Biochemist: A tryptophan sits on a helix of our target, a DUF3037 domain-containing protein from the Terrabacteria group, and a nanobody is modelled against it.

The target reads: MHSYEYAIVRFVPRVERQEFINVGVLISCKAQRLLQASYALDQARLLAFAPEADLAFVESHLQHLVAVCEGQGPIGQLDFRERFYWLSAPRSTILQLSPLHAGLCKDLSAALNHLMQRFVLMAKKD

The starting nanobody reads: EVQLVESGGGLVQAGGSLRLFCAASGFTISSYEVAWLRQAPGKRREWVALIDSAGFPVYADSVKDRFTISRDNAKNTVSLQMNSLKPEDTAIYFCARTGPPYGDLWGQGTQVTVSS

In silico complex, binder last:
Amino acid sequence: MHSYEYAIVRFVPRVERQEFINVGVLISCKAQRLLQASYALDQARLLAFAPEADLAFVESHLQHLVAVCEGQGPIGQLDFRERFYWLSAPRSTILQLSPLHAGLCKDLSAALNHLMQRFVLMAKKD
Amino acid sequence: EVQLVESGGGLVQAGGSLRLFCAASGFTISSYEVAWLRQAPGKRREWVALIDSAGFPVYADSVKDRFTISRDNAKNTVSLQMNSLKPEDTAIYFCARTGPPYGDLWGQGTQVTVSS
Repeated sequence: MHSYEYAIVRFVPRVERQEFINVGVLISCKAQRLLQASYALDQARLLAFAPEADLAFVESHLQHLVAVCEGQGPIGQLDFRERFYWLSAPRSTILQLSPLHAGLCKDLSAALNHLMQRFVLMAKKD
Repeated sequence: EVQLVESGGGLVQAGGSLRLFCAASGFTISSYEVAWLRQAPGKRREWVALIDSAGFPVYADSVKDRFTISRDNAKNTVSLQMNSLKPEDTAIYFCARTGPPYGDLWGQGTQVTVSS
């Protein structure tokens, strides 16, 4: 079993209104020195929520978050602890994290997929 | 050409102050998150402060209440005011554009040396 932390990645089109939808999950495991993120943008849902959203801009921010987890760019080249601090630092921009939550798992990738299913992905039509 | 240039480093006694500047050319700095990082001799590079694209500042615990990051959009610069400096603040300080799509942009750095 591995202890891990996670946060939900929120799209916040107008920070002053404090309205958001979930678009991704960030997961970290200190013991394995592992950071992972996944996201899903449902274009119809985003535009219904925020008709003037710049979807390419939103996705570029999400891609950057994933790239940092993968060790890319000035921040991605930092040690695990520094990367996690940067990722979890509060922002007043269109992507914000939920509070950190803790869990236990045998497989971090399976935990990430479960959290994505639970909190981000749209329900099936059936 | 897109670049960042740091300035304002130097030698200062403990308890003193310095102001660093990060000047952007080839792009509008206010459209991006900018971070200050530092690397002390024999240590790993660490982030120090950031200012997000909305102008919200965030600080590492080690410099909180002593350092202030700010932005001057008219001059296309970001600055780091460093007060109450300590010998452990001695490092090369780098500024970096950390927002998408250009995560690989940073300057050459400026040396800050704090003597006892």

How do they meet?

Structural biologist: All the structures and binding outcomes here are computed estimates, with no measurement behind them. Numbering runs sequentially along each chain, with no antibody scheme. That tryptophan, target W86, lies against binder E33, W47 and T98. The binder's CDR2 covers the target loop from A89 to T93, CDR3 reaches target H64 and P74, and framework R44 forms a salt bridge with target D79. Each variant is compared with its parent, the best design so far.

Biochemist: What does L50->G + S53->K + L105->K do? In CDR2, L50 grazes target W86, A89 and R91, and S53 grazes T93. In CDR3, L105 just reaches target P74.

Structural biologist: It is predicted to bind worse. G50 and K105 make no lasting contact, K53 only brushes target F57, and binder E33 loses its hydrogen bond to target W86. Removing the leucine at 50 may leave a gap, though any of the three substitutions could be responsible.

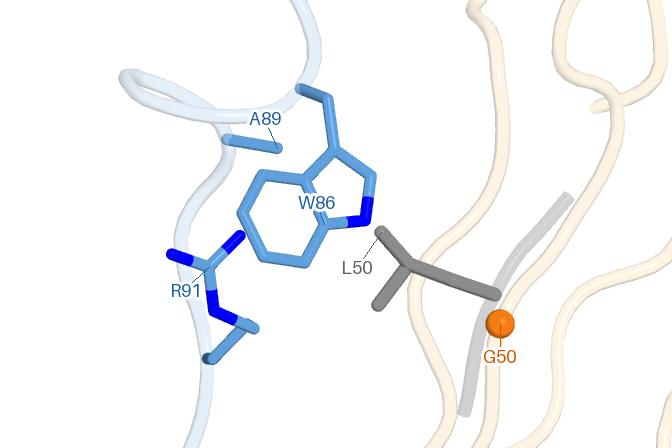
L50->G beside target W86, A89 and R91, with the old side chain gray, the new one orange and target residues blue. Dashes in these pictures mark polar contacts in a single prediction; a bond that most other predictions lack is treated as absent in the text.

Biochemist: And T98->P + D104->P in CDR3? T98 rests on target I75 and W86 and has a backbone hydrogen bond with H64, while D104 bonds to the backbone of target G73.

Structural biologist: Predicted affinity falls sharply, and the nanobody has no reliable placement. Proline restricts the backbone and lacks an amide hydrogen, so a pair might distort this loop.

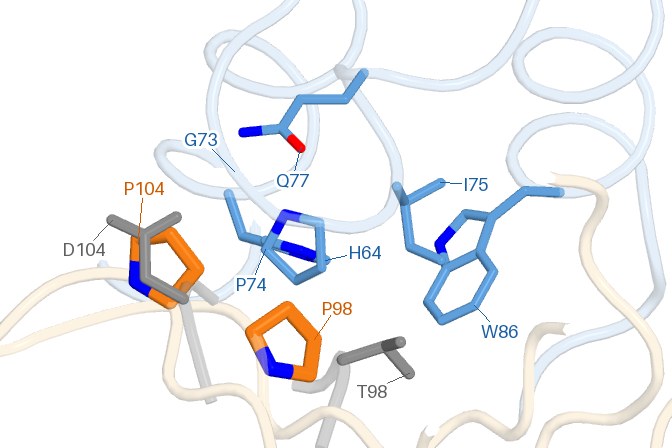
T98->P + D104->P near target H64, G73, I75 and W86.

Biochemist: What about S53->P + T98->P + G103->K? Besides the S53 and T98 contacts, this involves G103, which skims target H64, G73 and P74.

Structural biologist: It comes out far behind in the prediction, again without a trustworthy pose. T98->P is the shared suspect, but neither variant isolates it.

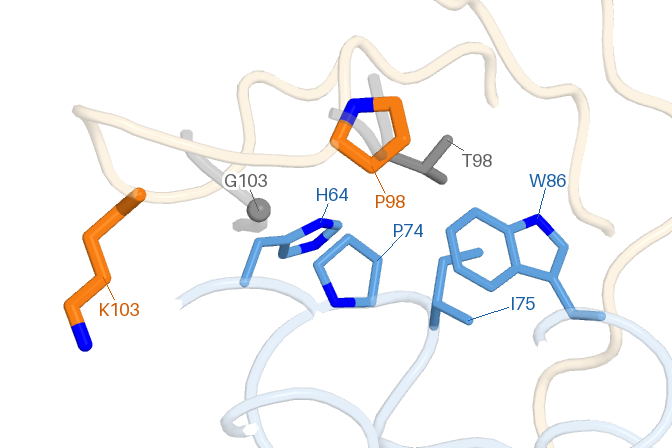
T98->P + G103->K near target H64, P74, I75 and W86.

Biochemist: How does F56->Y + G99->K fare? F56 in CDR2 lies against target P90, R91 and S92, and G99 in CDR3 grazes target H64.

Structural biologist: It is a much poorer predicted binder, with too uncertain a pose to read contacts from. Tyrosine adds only a hydroxyl, so I suspect the lysine, which may crowd a turn suited to glycine.

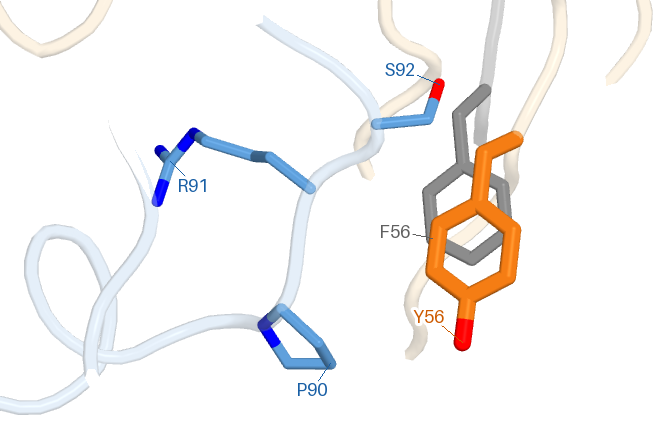
F56->Y beside target P90, R91 and S92.

Biochemist: And E33->D alone? This CDR1 glutamate leans on target W86, hydrogen-bonds to it and forms a salt bridge with target R91.

Structural biologist: The modelled interaction gets weaker, so the starting design remains the parent. Aspartate keeps the charge but is one carbon shorter. Reach may matter, although there is no dependable pose to confirm that.

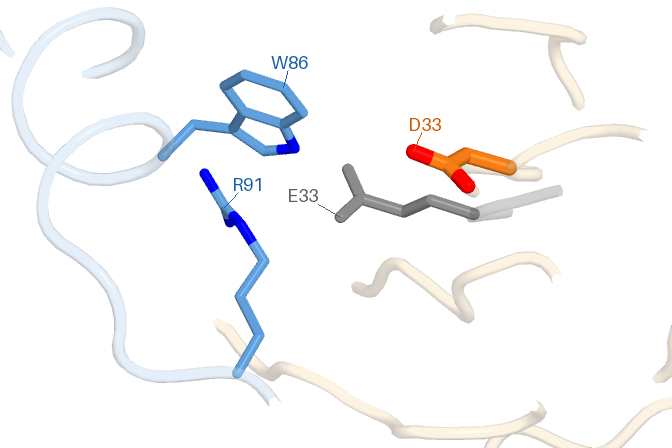
E33->D beside target W86 and R91.

Biochemist: What happens with L50->Q + P57->I + V58->G in CDR2? L50 has its light contacts around target W86, P57 has no steady partner, and V58 sits against target A89 and P90.

Structural biologist: This variant is predicted to bind better and becomes the parent. Q50 hydrogen-bonds to target W86 and presses against both W86 and R91. I57 remains without a partner, and G58 only skims target P90 and R91. Binder D61 gains a backbone hydrogen bond with target Y85, while binder E33 gives up its hydrogen bond and salt bridge. Glutamine plausibly suits this spot by offering both packing and a polar tip, but the credit belongs to the set.

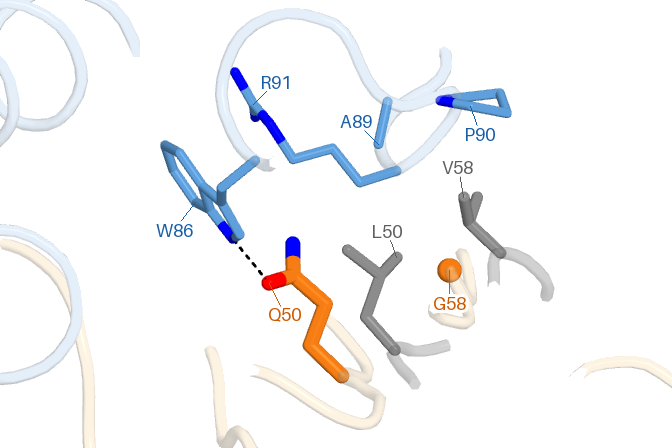
L50->Q + V58->G beside target W86, A89, P90 and R91.

Biochemist: Then E33->D + T98->I + G99->A? In this parent, E33 brushes target H64 and W86, T98 rests on target P74 and I75, and G99 grazes H64.

Structural biologist: Predicted affinity drops steeply, and no convincing pose emerges. Extra bulk at 98 and 99 might disturb CDR3, and E33->D is already unfavorable alone in the starting design.

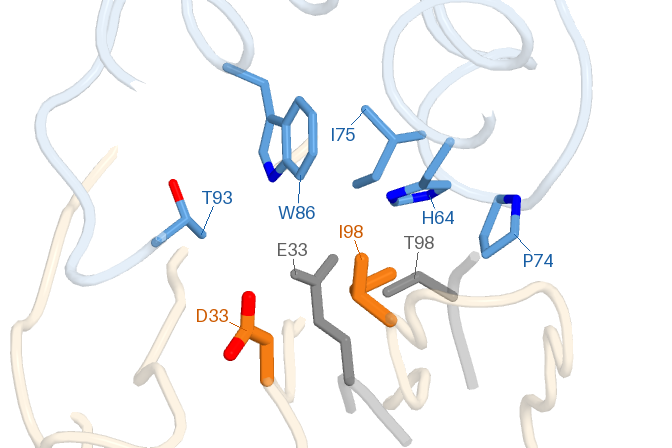
T98->I + E33->D near target H64, P74, I75 and W86.

Biochemist: How about E33->S + S53->D + R97->Y? All three touch the target lightly: E33 at H64 and W86, S53 at F57, and CDR3's R97 at P74.

Structural biologist: It is predicted to bind far worse, with its placement unresolved. Such faint original contacts don't explain so large a loss.

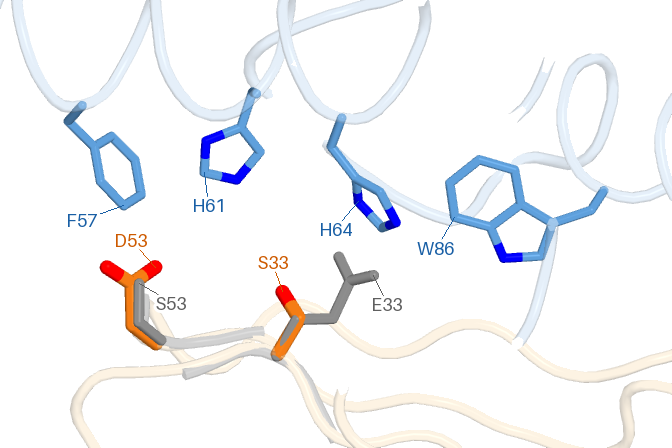
E33->S + S53->D, laid onto the parent's pose, near target F57, H61, H64 and W86.

Biochemist: And F56->Y + A96->P + Y102->M? F56 now lies on target T93, while in CDR3, A96 meets target P74 and Y102 meets target A67.

Structural biologist: It comes out ahead in the prediction, and all three are carried forward. Y56 and P96 keep the same partners, while M102 settles against target H64 and Q72. Flexible methionine may fit there better than a rigid ring, and proline may steady the base of CDR3. Since tyrosine is tolerated at 56 here, G99->K looks the likelier cause of the earlier loss.

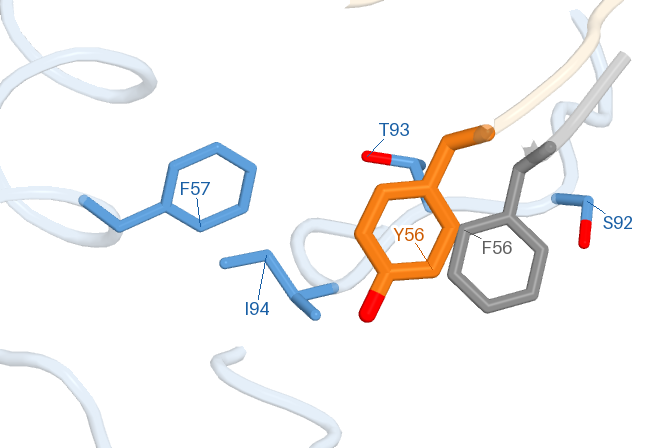
F56->Y beside target F57, S92, T93 and I94.

Biochemist: What of A35->G + G103->S? A35 in CDR1 has no regular target contact, and G103 skims target G73 and P74.

Structural biologist: The modelled interaction gets stronger, making this the parent. Neither position gains a partner, though binder M102 adds contact with target G73 and binder T98 loses its packing against P74. CDR3 may shift a little, but the contacts don't really explain the gain.

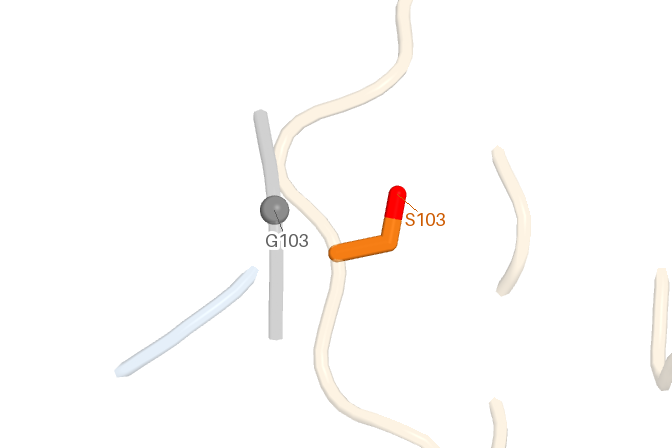
G103->S, with no target residue close enough to be drawn.

Biochemist: And R97->M alone, where the arginine just reaches target P74?

Structural biologist: That is a poorer predicted binder. M97 touches P74 just as lightly, but binder Q50 loses its packing against target R91. The arginine may therefore act indirectly, perhaps by supporting the binder's loops.

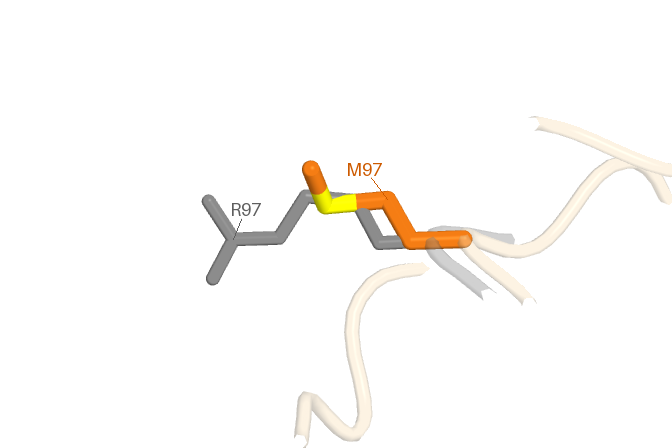
R97->M, with no target residue near enough to appear.

Biochemist: What does S53->Y do? The serine only grazes target F57.

Structural biologist: Predicted affinity rises, and Y53 joins the parent. Its ring lies against target F57, T93 and I94, and neighboring binder A54 also meets T93. A close approach of like charges, binder E46 and target E82, disappears too. This substitution stands alone, so it earns the credit, probably because the ring covers a largely nonpolar patch that serine can hardly reach.

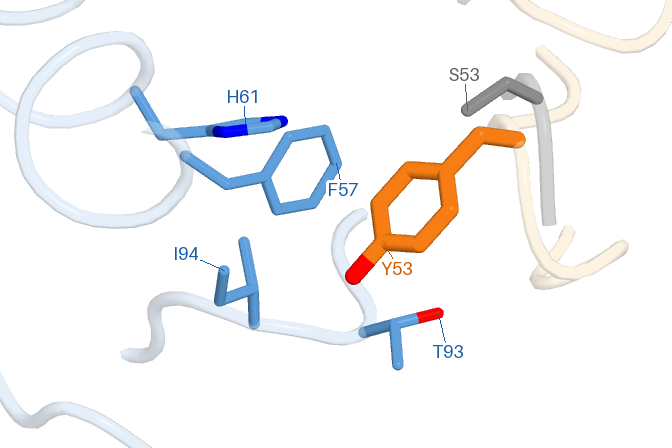
S53->Y beside target F57, H61, T93 and I94.

Biochemist: How does Y53->A + Y56->E + S103->E compare? Y53 has that patch, Y56 lies along target R91, S92 and T93, and S103 skims target G73 and P74.

Structural biologist: It is predicted to bind much worse. A53 loses touch with the target, E56 keeps R91 and S92 but not T93, and E103 stays peripheral. Binder Q50 loses its grip on target R91, and binder D52 its bond to the T93 backbone, although binder E33 regains its original bonds. Removing both rings probably loosens CDR2.

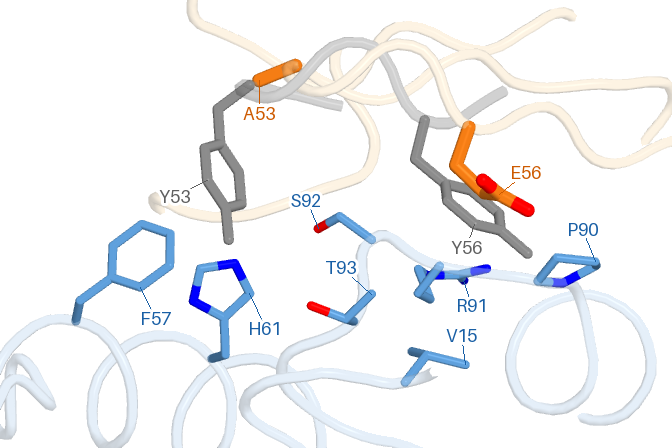
Y56->E + Y53->A near target F57, R91, S92 and T93.

Biochemist: And Y53->N + I57->Y + R97->L? Y53 covers target F57, T93 and I94, whereas I57 merely brushes target P90, and R97 target P74.

Structural biologist: The modelled interaction gets far weaker. Binder Y57 gains a backbone hydrogen bond with target S92, but N53 hardly reaches target F57. Binder D52 loses its bonds to target T93, and Q50 its bond to the R91 backbone. Small, polar asparagine seems a poor replacement for the ring, and losing R97 may add to the cost.

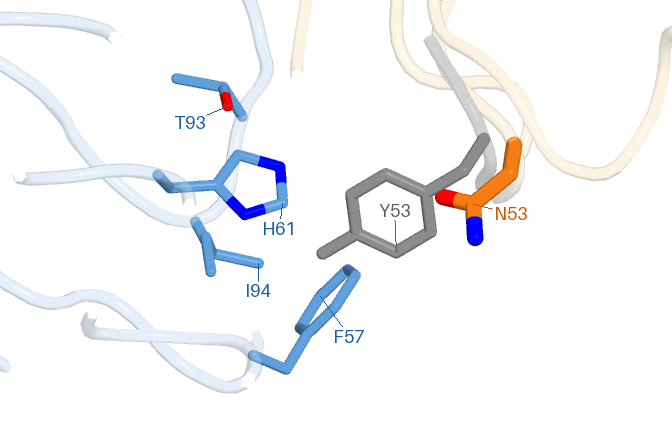
Y53->N beside target F57, H61, T93 and I94.

Biochemist: What about D52->T + T98->N + P100->S? D52 hydrogen-bonds to the side chain and backbone of target T93. T98 meets target I75 and has a backbone bond with H64, and P100 rests on target S60, H61 and H64.

Structural biologist: It lands far behind in the prediction, with no credible pose. Disturbing anchors in CDR2 and CDR3 together is a plausible cause, though their shares can't be separated.

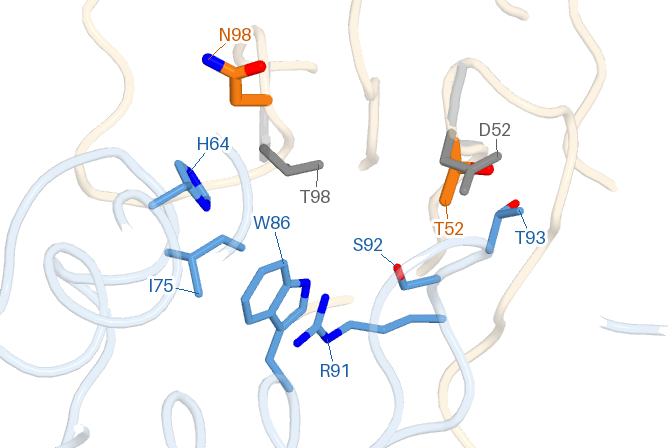
D52->T + T98->N, laid onto the parent's pose, near target H64, I75, W86 and T93.

Biochemist: And Q50->L + Y56->E + R97->I? Q50 packs and hydrogen-bonds with target W86 and R91, Y56 covers target R91 through T93, and R97 grazes target P74.

Structural biologist: Predicted affinity falls a long way. L50 retains only packing against target R91, E56 contacts target P90 through S92 with a backbone bond to S92, and I97 still grazes P74. Binder D52 loses its bonds to target T93, and binder E46 again nears target E82. E33's original bonds return, evidently without compensating. Leucine's inability to replace glutamine's hydrogen bonds may contribute, alongside the other two substitutions.

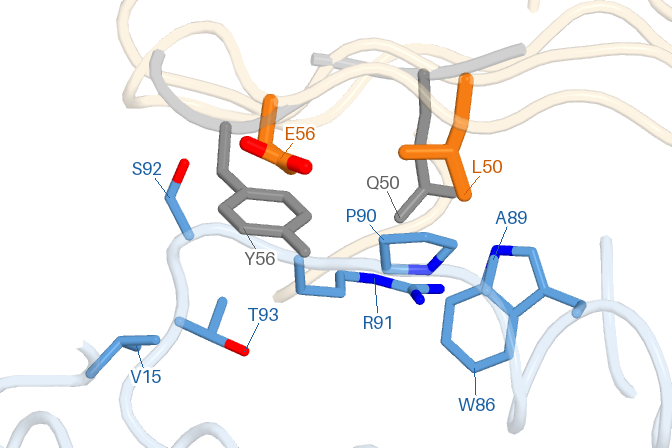
Y56->E + Q50->L near target W86, P90, R91, S92 and T93.

Biochemist: Which design is best overall?

Structural biologist: The one carrying A35->G + L50->Q + S53->Y + F56->Y + P57->I + V58->G + A96->P + Y102->M + G103->S. It is predicted to bind far better than the start, and its interface is modelled with confidence.

Its sequence is: EVQLVESGGGLVQAGGSLRLFCAASGFTISSYEVGWLRQAPGKRREWVAQIDYAGYIGYADSVKDRFTISRDNAKNTVSLQMNSLKPEDTAIYFCPRTGPPMSDLWGQGTQVTVSS

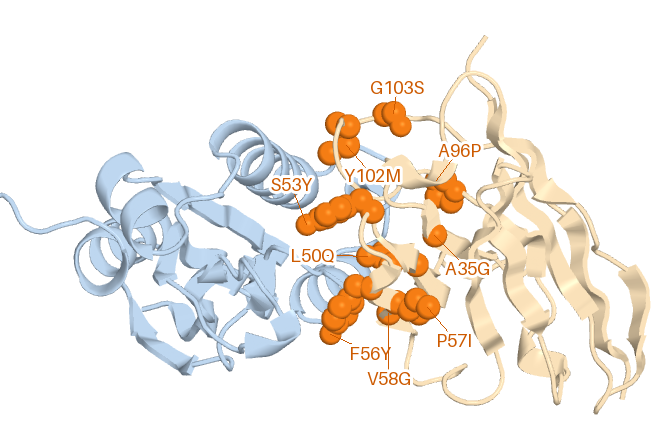
The whole final complex, with the target pale blue, the binder pale orange and side chains that differ from the start as orange spheres.

Biochemist: So what does this target want from a binder?

Structural biologist: The predictions favor a CDR2 that combines hydrogen bonds with aromatic packing. That means glutamine at 50 for target W86 and R91, aspartate at 52 for T93, a ring at 53 for F57 and I94, and another at 56 along R91 through T93. The evidence for Y53 is the cleanest.

In CDR3, they favor compact T98, G99 and P100 against target H64 and its surroundings, flexible, nonpolar M102 near target A67 and Q72, and P96 on target P74. The framework contributes W47 against target Y85 and W86, W106 on P74, and positively charged R44 opposite D79, though no variant tests those.

The predictions disfavor shortening E33 or swapping R97 for methionine, even though neither is a main contact in the final interface. They also argue against trading the CDR2 rings for small or acidic side chains, and against altering T98 or G99, although those warnings rest on combined substitutions.